# Fitting a nanobody to a bacterial thioesterase domain

The site on this bacterial thioesterase domain-containing protein poses a mixed chemical problem. Greasy helical side chains sit beside charged and polar ones, followed by a proline-rich loop and a threonine-rich strand. A binder has to cover nonpolar surface while finding partners for any polar groups it buries.

Target sequence: MTIDPKDIDAHHRGTLTELLGVRFVEASRERVVAEVDIRDQLRTVGGPLHGGTLMALADIVGATATFLNLPPGTTTTTVESKTNFFEAGRDGVVRAESTPLHRGRRTMVWQTRVTDASGRLLAMTVQTQMVLEA

Starting nanobody: DVQLVESGGGLVQPGGSLRLSCAASGDITKFFEMGWYRQAPGKQRELVATISSFRVTNYADSVKGRFTISRDNAKNTVYLQMNSLRPEDTAVYYCNALEKKGRLTIEAYWGQGTLVTVSS

Modelled complex:
């Protein structure tokens, strides 16, 4: 099952996702991909992409991936998200790709790799999502 | 306060079609899921179809291939297109909406129901 990325973009209107300029590229149960263009408001002092921007991007993508895997009658809340930062992002497009590490009844865990246009790994997030029943 | 109003039920012959509508009193984009349930006389209420805010759909096995759920966010309405109706589809059909009210809290809303009768 694959979801049109434009439906996901529209769902995030008026939220932090829109504010950051995140656009979804691919969305399936197995893989969610989104991108953001680096611009001055997303940078930290000294010019590189802010670590918080990378964290927010990864969180958004991992939570979206969780949502696409939820059974009927359930939703999700983030329990934990941890990001390791490897390289500075300076220019161009940053891409985040979430893939599953665990899809359980009560929790899901996602790995999100964040790369620059050359494919260099900038950061990696592991994120635990709780499955909430009505 | 959220109100859900179903319409489109009625009497139809086997093999026929009906389209149910569920109109919400407010913006349906706040619901992470909307759906249709049904309850036949003497039976438990059962899930028929759901559609998420990202338009992920789920169907009961008994209706797959015959029923289609869709949503129109601009009209704050969810639809159930029911084709190839059978006598066993006879039930009161209820609209349902689920809202995340807090980090750990879900609120459910239900409509009053609309009767679908499939009979010669």
């Amino acid at each position: 099952m694959t979801i049109d990325p434009k439906d996901i973009d529209a769902h995030h209107r008026g939220t932090l996702t829109e504010l950051l300029g995140v656009r979804f590229v691919e969305a399936s149960r197995e893989r969610v991909v989104a991108e953001v263009d680096i611009r001055d408001q997303l940078r930290t002092v000294g010019g590189p992409l802010h670590g918080g921007t990378l964290m927010a991007l990864a969180d958004i993508v991992g939570a979206t991936a969780t949502f696409l895997n939820l059974p009927p009658g359930t939703t999700t809340t983030t329990v934990e998200s941890k990001t390791n930062f490897f390289e500075a992002g300076r220019d161009g497009v940053v891409r985040a790709e979430s893939t599953p590490l665990h899809r359980g009844r009560r929790t899901m865990v996602w790995q999100t790799r964040v790369t620059d246009a050359s494919g260099r790994l900038l950061a990696m997030t592991v994120q635990t999502q709780m499955v909430l029943e009505a | 306060d959220v109100q859900l109003v179903e319409s489109g039920g009625g009497l139809v012959q086997p093999g026929g079609s009906l389209r149910l509508s569920c109109a919400a009193s407010g913006d349906i984009t706040k619901f992470f899921e909307m759906g249709w349930y049904r309850q036949a006389p003497g039976k438990q209420r059962e899930l028929v179809a759901t559609i998420s805010s990202f338009r992920v759909t789920n169907y009961a096995d008994s209706v797959k291939g015959r029923f289609t759920i869709s949503r129109d966010n601009a009209k704050n309405t969810v639809y159930l297109q029911m084709n190839s109706l059978r006598p066993e589809d006879t039930a009161v059909y209820y609209c349902n909406a689920l809202e995340k009210k807090g980090r750990l809290t879900i609120e459910a809303y239900w409509g009053q129901g609309t009767l679908v009768t499939v009979s010669s």

All structures and effects on binding here come from computational prediction, not from bench experiments. Numbering runs sequentially along each chain rather than following an antibody scheme. Mutations are always in the binder, and each mutant is compared with the working design, the best one up to that point.

## 1. F32Y, S53A and F54G

Binder Phe32 in CDR1 rests on target Phe67, Thr74 and Thr75. In CDR2, Ser53 grazes target His11 and Phe67, while Phe54 contacts target Ile8, His11, His12, Phe67 and Leu68.

For this mutant, predicted affinity falls sharply, and no reliable pose emerges. Removing the ring that spans the target's helical patch is a plausible cause, though the other mutations may contribute.

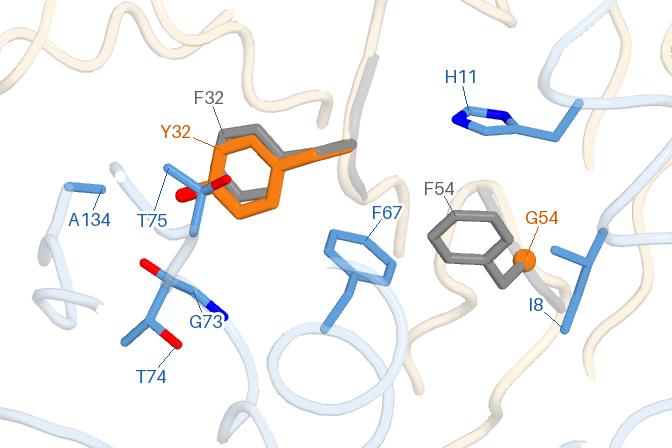
F54G and F32Y overlaid on the earlier pose near target Ile8, His11, Phe67 and Thr75, with old side chains gray, new ones orange and target residues blue. Each close-up shows one of several predicted models, with close polar atoms joined by dashes; a bond that most other predictions lack is treated as absent in the text.

## 2. F54H and L98Y

Binder Phe54 covers the helical patch, and Leu98 in CDR3 touches target Gly73 and Ala134.

Carrying these mutations, the binder is greatly impaired in predicted binding and has no trustworthy placement. Histidine may be too polar for the patch, or tyrosine too bulky at 98.

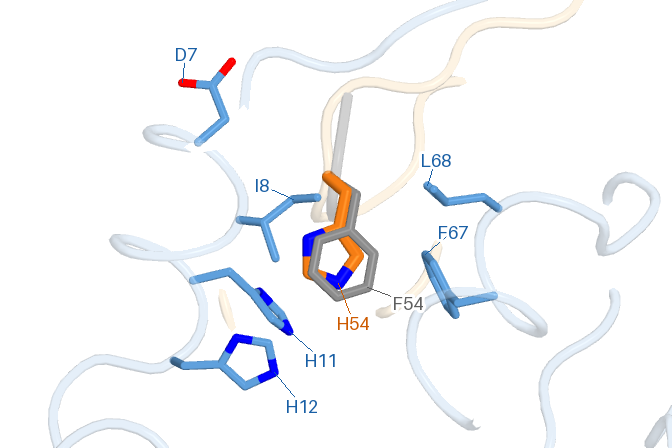
F54H overlaid on the earlier pose, among target Ile8, His11, Phe67 and Leu68.

## 3. S52K and T105R

Binder Ser52 touches only target Phe67. Thr105 in CDR3 has no steady contact.

This pair tends to improve binding in the model and becomes the working design. Lys52 lies along target Phe67 and Leu70 and hydrogen-bonds to the Thr74 backbone, while Arg105 stays unengaged. Binder Ser53 settles against target His11 and Phe67, although Phe32 and Arg55 lose some packing. Lysine's greasy stem and hydrogen-donating tip probably suit this spot, but it is not tested alone.

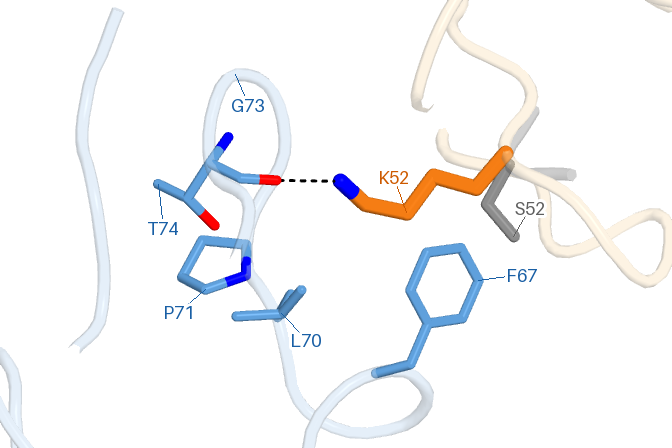
S52K beside target Phe67, Leu70, Pro71 and Thr74.

## 4. F32H, F54L and N58I

Binder Phe32 now touches target Thr74 and Thr75, and Phe54 reaches target Ile8, His11, Thr64, Phe67 and Leu68. Asn58 in CDR2 meets target Pro72.

Predicted affinity drops steeply. His32 gains a hydrogen bond to the target's Thr74 backbone and Ile58 keeps the proline contact, but Leu54 retains only target His11 and Phe67. Binder Lys52 loses its hydrogen bond and Ser53 its packing, suggesting a loosened CDR2.

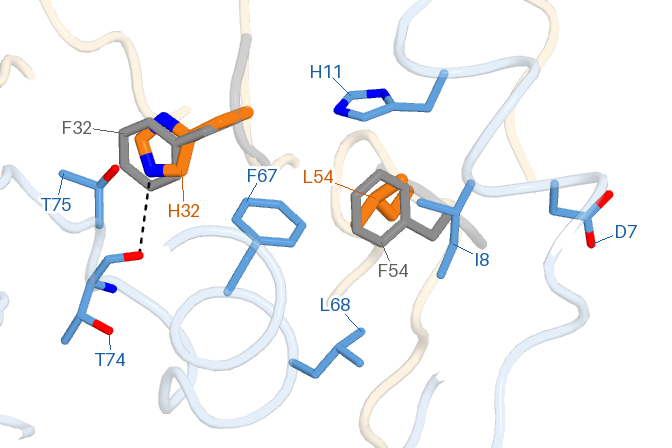
F54L and F32H with target Ile8, His11, Phe67, Thr74 and Thr75.

## 5. F32L and E33G

Binder Phe32 sits on target Thr74 and Thr75. Its neighbor Glu33 leans on target Pro72 and hydrogen-bonds to the Gly73 backbone.

With both replaced, the binder is much weaker in the prediction and finds no dependable pose. Losing a ring and a hydrogen bond together may undo CDR1's hold on the target loop.

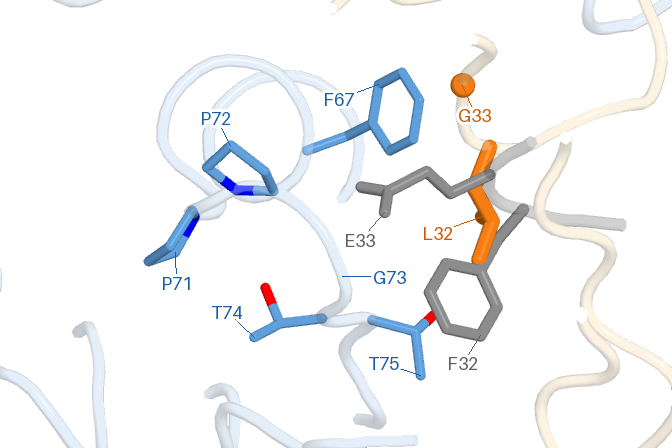
F32L and E33G near target Pro72, Gly73, Thr74 and Thr75.

## 6. E33M, K52L and V56F

Binder Glu33 and Lys52 bond to the target backbone at Gly73 and Thr74, respectively. Val56 in CDR2 touches target Met1 and Ile3.

This greasier combination tends to worsen modelled binding severely, leaving the pose uncertain. Neither methionine nor leucine can replace those side-chain hydrogen bonds, and phenylalanine might crowd position 56.

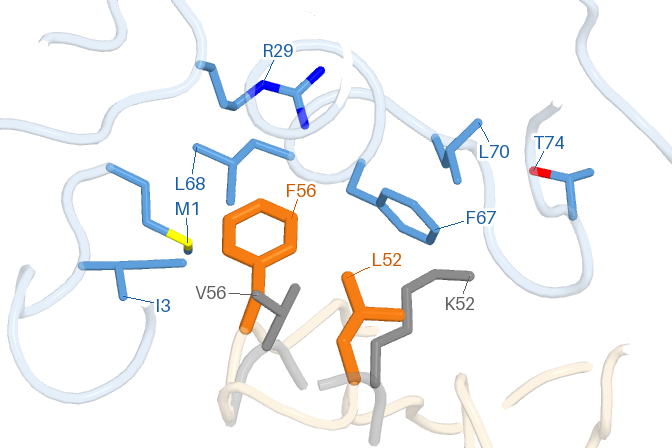
V56F and K52L near target Met1, Ile3, Phe67, Leu70 and Thr74.

## 7. K52S, F54Y and R103A

Binder Lys52 touches target Phe67, Leu70 and Thr74, and Phe54 covers the helical patch. Arg103 in CDR3 bonds through its backbone to target Thr77 and also to the backbone of Thr78.

Expected affinity falls. Tyr54 preserves the ring's packing and adds a hydrogen bond to target His12. However, Ser52 makes no steady contact, Ala103 keeps only the Thr77 bond, and binder Arg55 loses its salt bridge to target Asp7. These losses could mask an acceptable tyrosine.

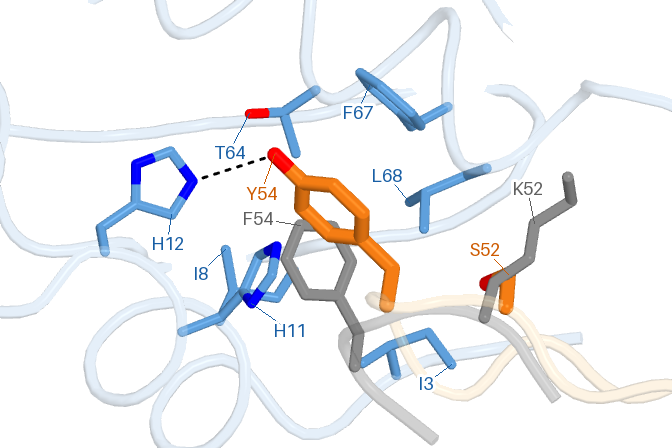
F54Y and K52S with target Ile8, His11, His12, Phe67 and Leu68.

## 8. F54K and L104D

Binder Phe54 lies on the helical patch, and Leu104 in CDR3 touches target Met130.

Carrying these charges, the binder is heavily impaired in predicted binding, with no convincing pose. Both replace a hydrophobic contact, so the cost of stripping water from charged groups is a likely explanation.

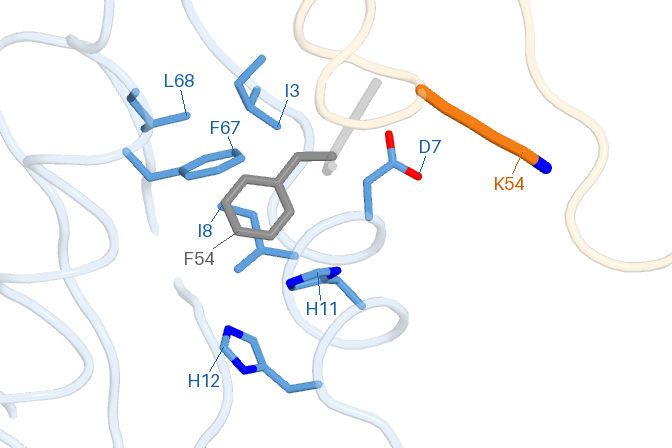
F54K overlaid on the earlier pose, near target Asp7, Ile8, His11 and Phe67.

## 9. E33D, S53A and F54Q

Binder Glu33 holds target Pro72 and Gly73, while Ser53 and Phe54 share target His11 and Phe67.

This trio tends to weaken computed binding greatly, and the complex cannot be placed reliably. Aspartate may fall short of the loop, and glutamine is probably a poor substitute for a broad nonpolar ring.

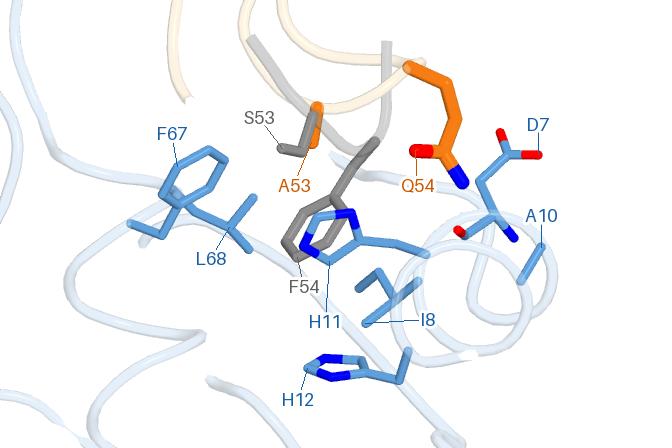
F54Q and S53A overlaid on the earlier pose, by target Ile8, His11, Phe67 and Leu68.

## 10. S53H and N58F

Binder Ser53 touches target His11 and Phe67, and Asn58 touches target Pro72.

Predicted affinity rises, and this mutant becomes the working design. His53 and Phe58 keep the same partners, so new contacts do not explain the gain. Rings may simply cover them better, since aromatic faces pair well with proline and other rings. Either mutation could be responsible.

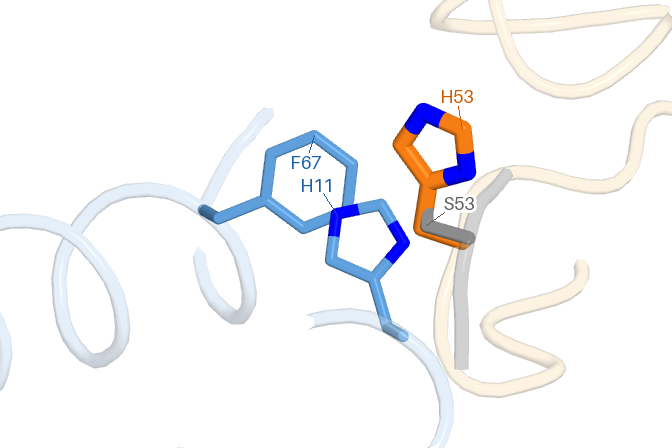
S53H next to target His11 and Phe67.

## 11. T29S, K52G and V56L

Binder Thr29 in CDR1 has no steady contact. Lys52 packs against target Phe67 and Leu70 and now bonds to the backbones of both Pro71 and Thr74. Val56 touches target Met1 and Ile3.

The binder is essentially unchanged in predicted binding, so the working design stays. Ser29 and Gly52 make no steady contacts, and Leu56 keeps valine's partners. Binder His53 trades target His11 for a hydrogen bond to Thr75, Phe54 gains target Ile3 and Thr64, and the Asp7 salt bridge disappears. Gains may offset losses, so lysine at 52 appears dispensable in this setting.

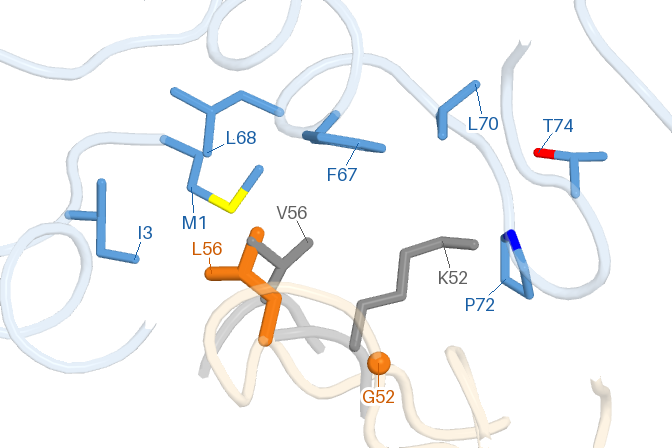
V56L and K52G near target Met1, Ile3, Phe67 and Leu70.

## 12. E33A and F54L

Binder Glu33 engages target Pro72 and Gly73, and Phe54 currently touches target Ile8, His11 and Phe67.

This pair tends to worsen predicted binding. Leu54 keeps those partners and adds target Ile3 and Asp7, but Ala33 loses hold of the loop. Binder Lys52 swaps its bond at target Thr74 for one at Leu70. The missing glutamate may matter, or leucine may fit less well despite touching more residues.

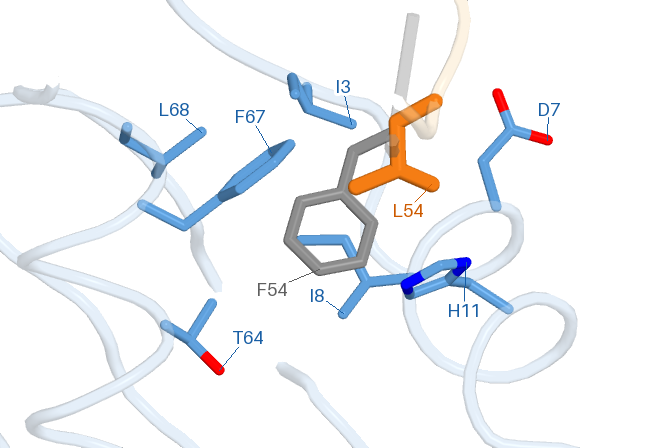
F54L among target Ile3, Asp7, Ile8, His11 and Phe67.

## 13. R55K, V56L and A108Q

Binder Arg55 forms a salt bridge with target Asp7, and Val56 touches target Met1 and Ile3. Ala108 in CDR3 has no steady contact.

Computed affinity rises, making this the working design. Lys55 keeps the salt bridge and also packs against the aspartate. Leu56 exchanges target Ile3 for Leu68, while Gln108 remains unengaged. A snugger CDR2 seems likely, although V56L also appears in the neutral mutant 11 and cannot take the credit alone.

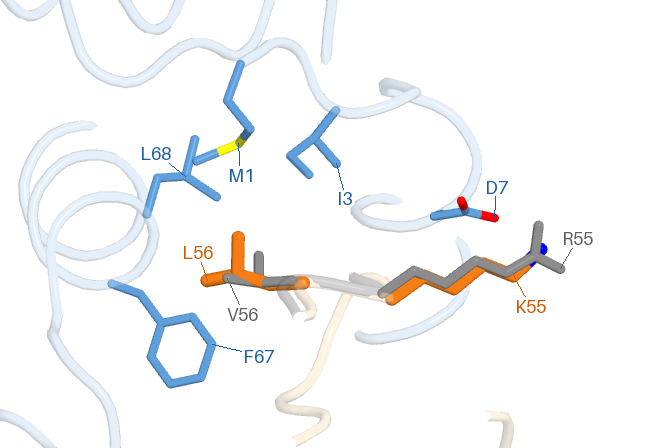
V56L and R55K with target Met1, Ile3, Asp7 and Leu68.

## 14. F32H and K52M

Binder Phe32 rests on target Thr74 and Thr75. Lys52 touches target Phe67 and Leu70 and bonds to the loop backbone.

With these mutations, the binder is strongly impaired in modelled binding. His32 hydrogen-bonds to both threonines, yet Met52 retains only target Phe67, and binder Leu98 loses target Ala134. Methionine may occupy lysine's space without satisfying the backbone, and histidine's new bonds may not repay its burial.

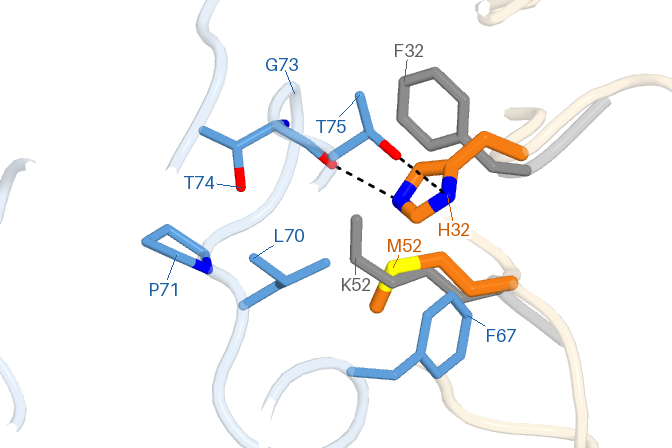
F32H and K52M near target Phe67, Leu70, Thr74 and Thr75.

## 15. F54N, K55R and I106Y

Binder Phe54 covers the helical patch and Lys55 pairs with target Asp7. Ile106 in CDR3 nestles among target Thr75, Leu132, Glu133 and Ala134.

This combination tends to reduce predicted binding drastically, and no credible pose results. Arginine at 55 is accommodated in earlier designs, so suspicion falls on the small, polar Asn54 or the bulky Tyr106.

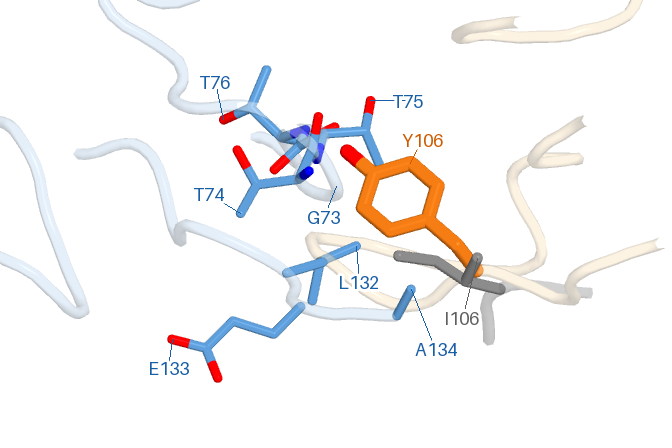
I106Y overlaid on the earlier pose, beside target Thr75, Leu132, Glu133 and Ala134.

## 16. K52M and F54S

Binder Lys52 bridges target Phe67 and the loop, while Phe54 touches target Ile8, His11, Phe67 and Leu68.

Predicted affinity falls a long way. Met52 again keeps only target Phe67, and Ser54 loses target Ile8 and Leu68. Binder His53 gains a hydrogen bond to target His11 but leaves Phe67, and Lys55 parts from target Asp7. CDR2 apparently loses its grip on both helices and loop.

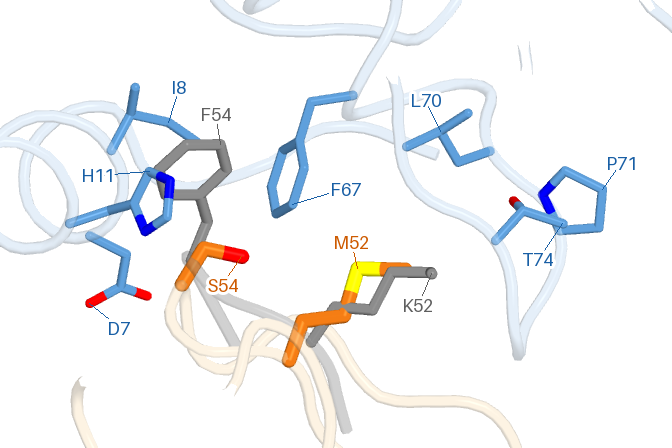
F54S and K52M with target Asp7, Ile8, His11, Phe67 and Thr74.

## 17. K52S, H53M and Q108A

Binder Lys52 holds the target's loop backbone, His53 touches target His11 and Phe67, and Gln108 has no steady partner.

This binder is impaired in expected binding. Ser52 touches only target Phe67, Met53 keeps histidine's partners, and Ala108 stays unengaged. Binder Phe54 loses target Leu68, while Phe32 regains target Phe67. The lost backbone bonds may contribute, this time without enough compensation.

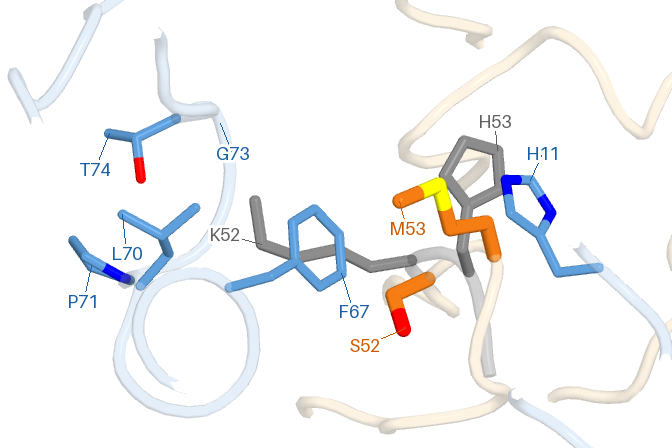
K52S and H53M near target His11, Phe67, Pro71 and Thr74.

## 18. R103T and I106L

Binder Arg103 bonds to target Thr77 and Thr78, and Ile106 touches target Thr75 and Leu132 through Ala134.

This pair tends to worsen predicted binding. Leu106 keeps isoleucine's partners, and Thr103 stays on target Thr77 but loses the Thr78 bond. Binder Lys100 also stops packing against target Thr75. As with Ala103, a shorter side chain seems unable to reach that second backbone site.

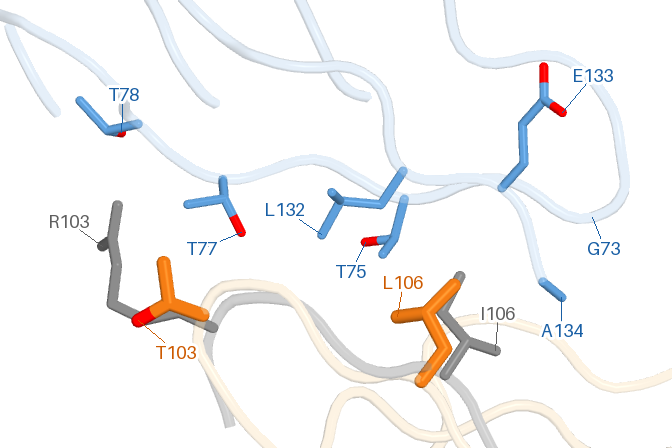
I106L and R103T with target Thr75, Thr77, Thr78 and Leu132.

## What this target wants from a binder

The best design overall is mutant 13, carrying S52K, S53H, R55K, V56L, N58F, T105R and A108Q. It is predicted to bind far better than the starting nanobody, with a confidently modelled interface.

Final sequence: DVQLVESGGGLVQPGGSLRLSCAASGDITKFFEMGWYRQAPGKQRELVATIKHFKLTFYADSVKGRFTISRDNAKNTVYLQMNSLRPEDTAVYYCNALEKKGRLRIEQYWGQGTLVTVSS

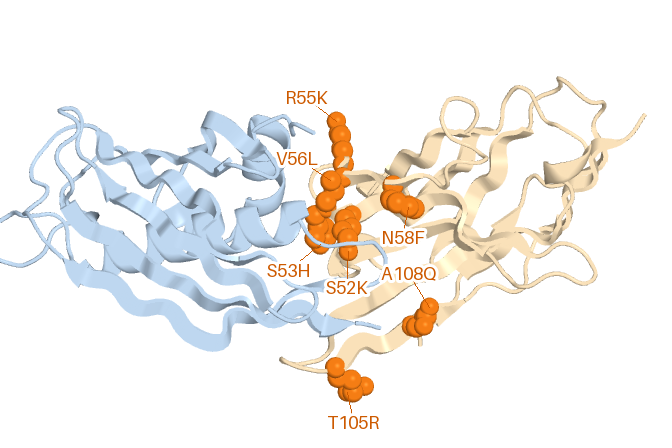
The whole final complex, with the target pale blue, the binder pale orange and side chains that differ from the start as orange spheres.

The predictions favor a CDR2 built around Phe54, whose ring covers target Ile8, His11, Phe67 and Leu68. Every mutant replacing it fares worse, though always with other mutations present. Nearby, the favored binder side chains are histidine at 53, a positive charge at 55 for target Asp7, leucine at 56, and an aromatic ring at 58, which joins framework Leu47 on target Pro72.

Along the target's loop and strand, the models favor packing combined with backbone hydrogen bonds. Binder Phe32 covers the threonines, Glu33 bonds to target Gly73, and Lys52 reaches target Pro71 and Thr74, although glycine at 52 is tolerated in one combination. In CDR3, long polar Lys100 and Arg103 hold target Thr76 through Thr78, while aliphatic Leu98 and Ile106 meet the target's C-terminal end.

The predictions argue against small or strongly polar residues at 54, purely greasy ones at 52, replacing Phe32, and shortening Glu33 or Arg103. Because the mutations come in groups, these preferences remain inferences, and an added contact is no guarantee of better predicted binding.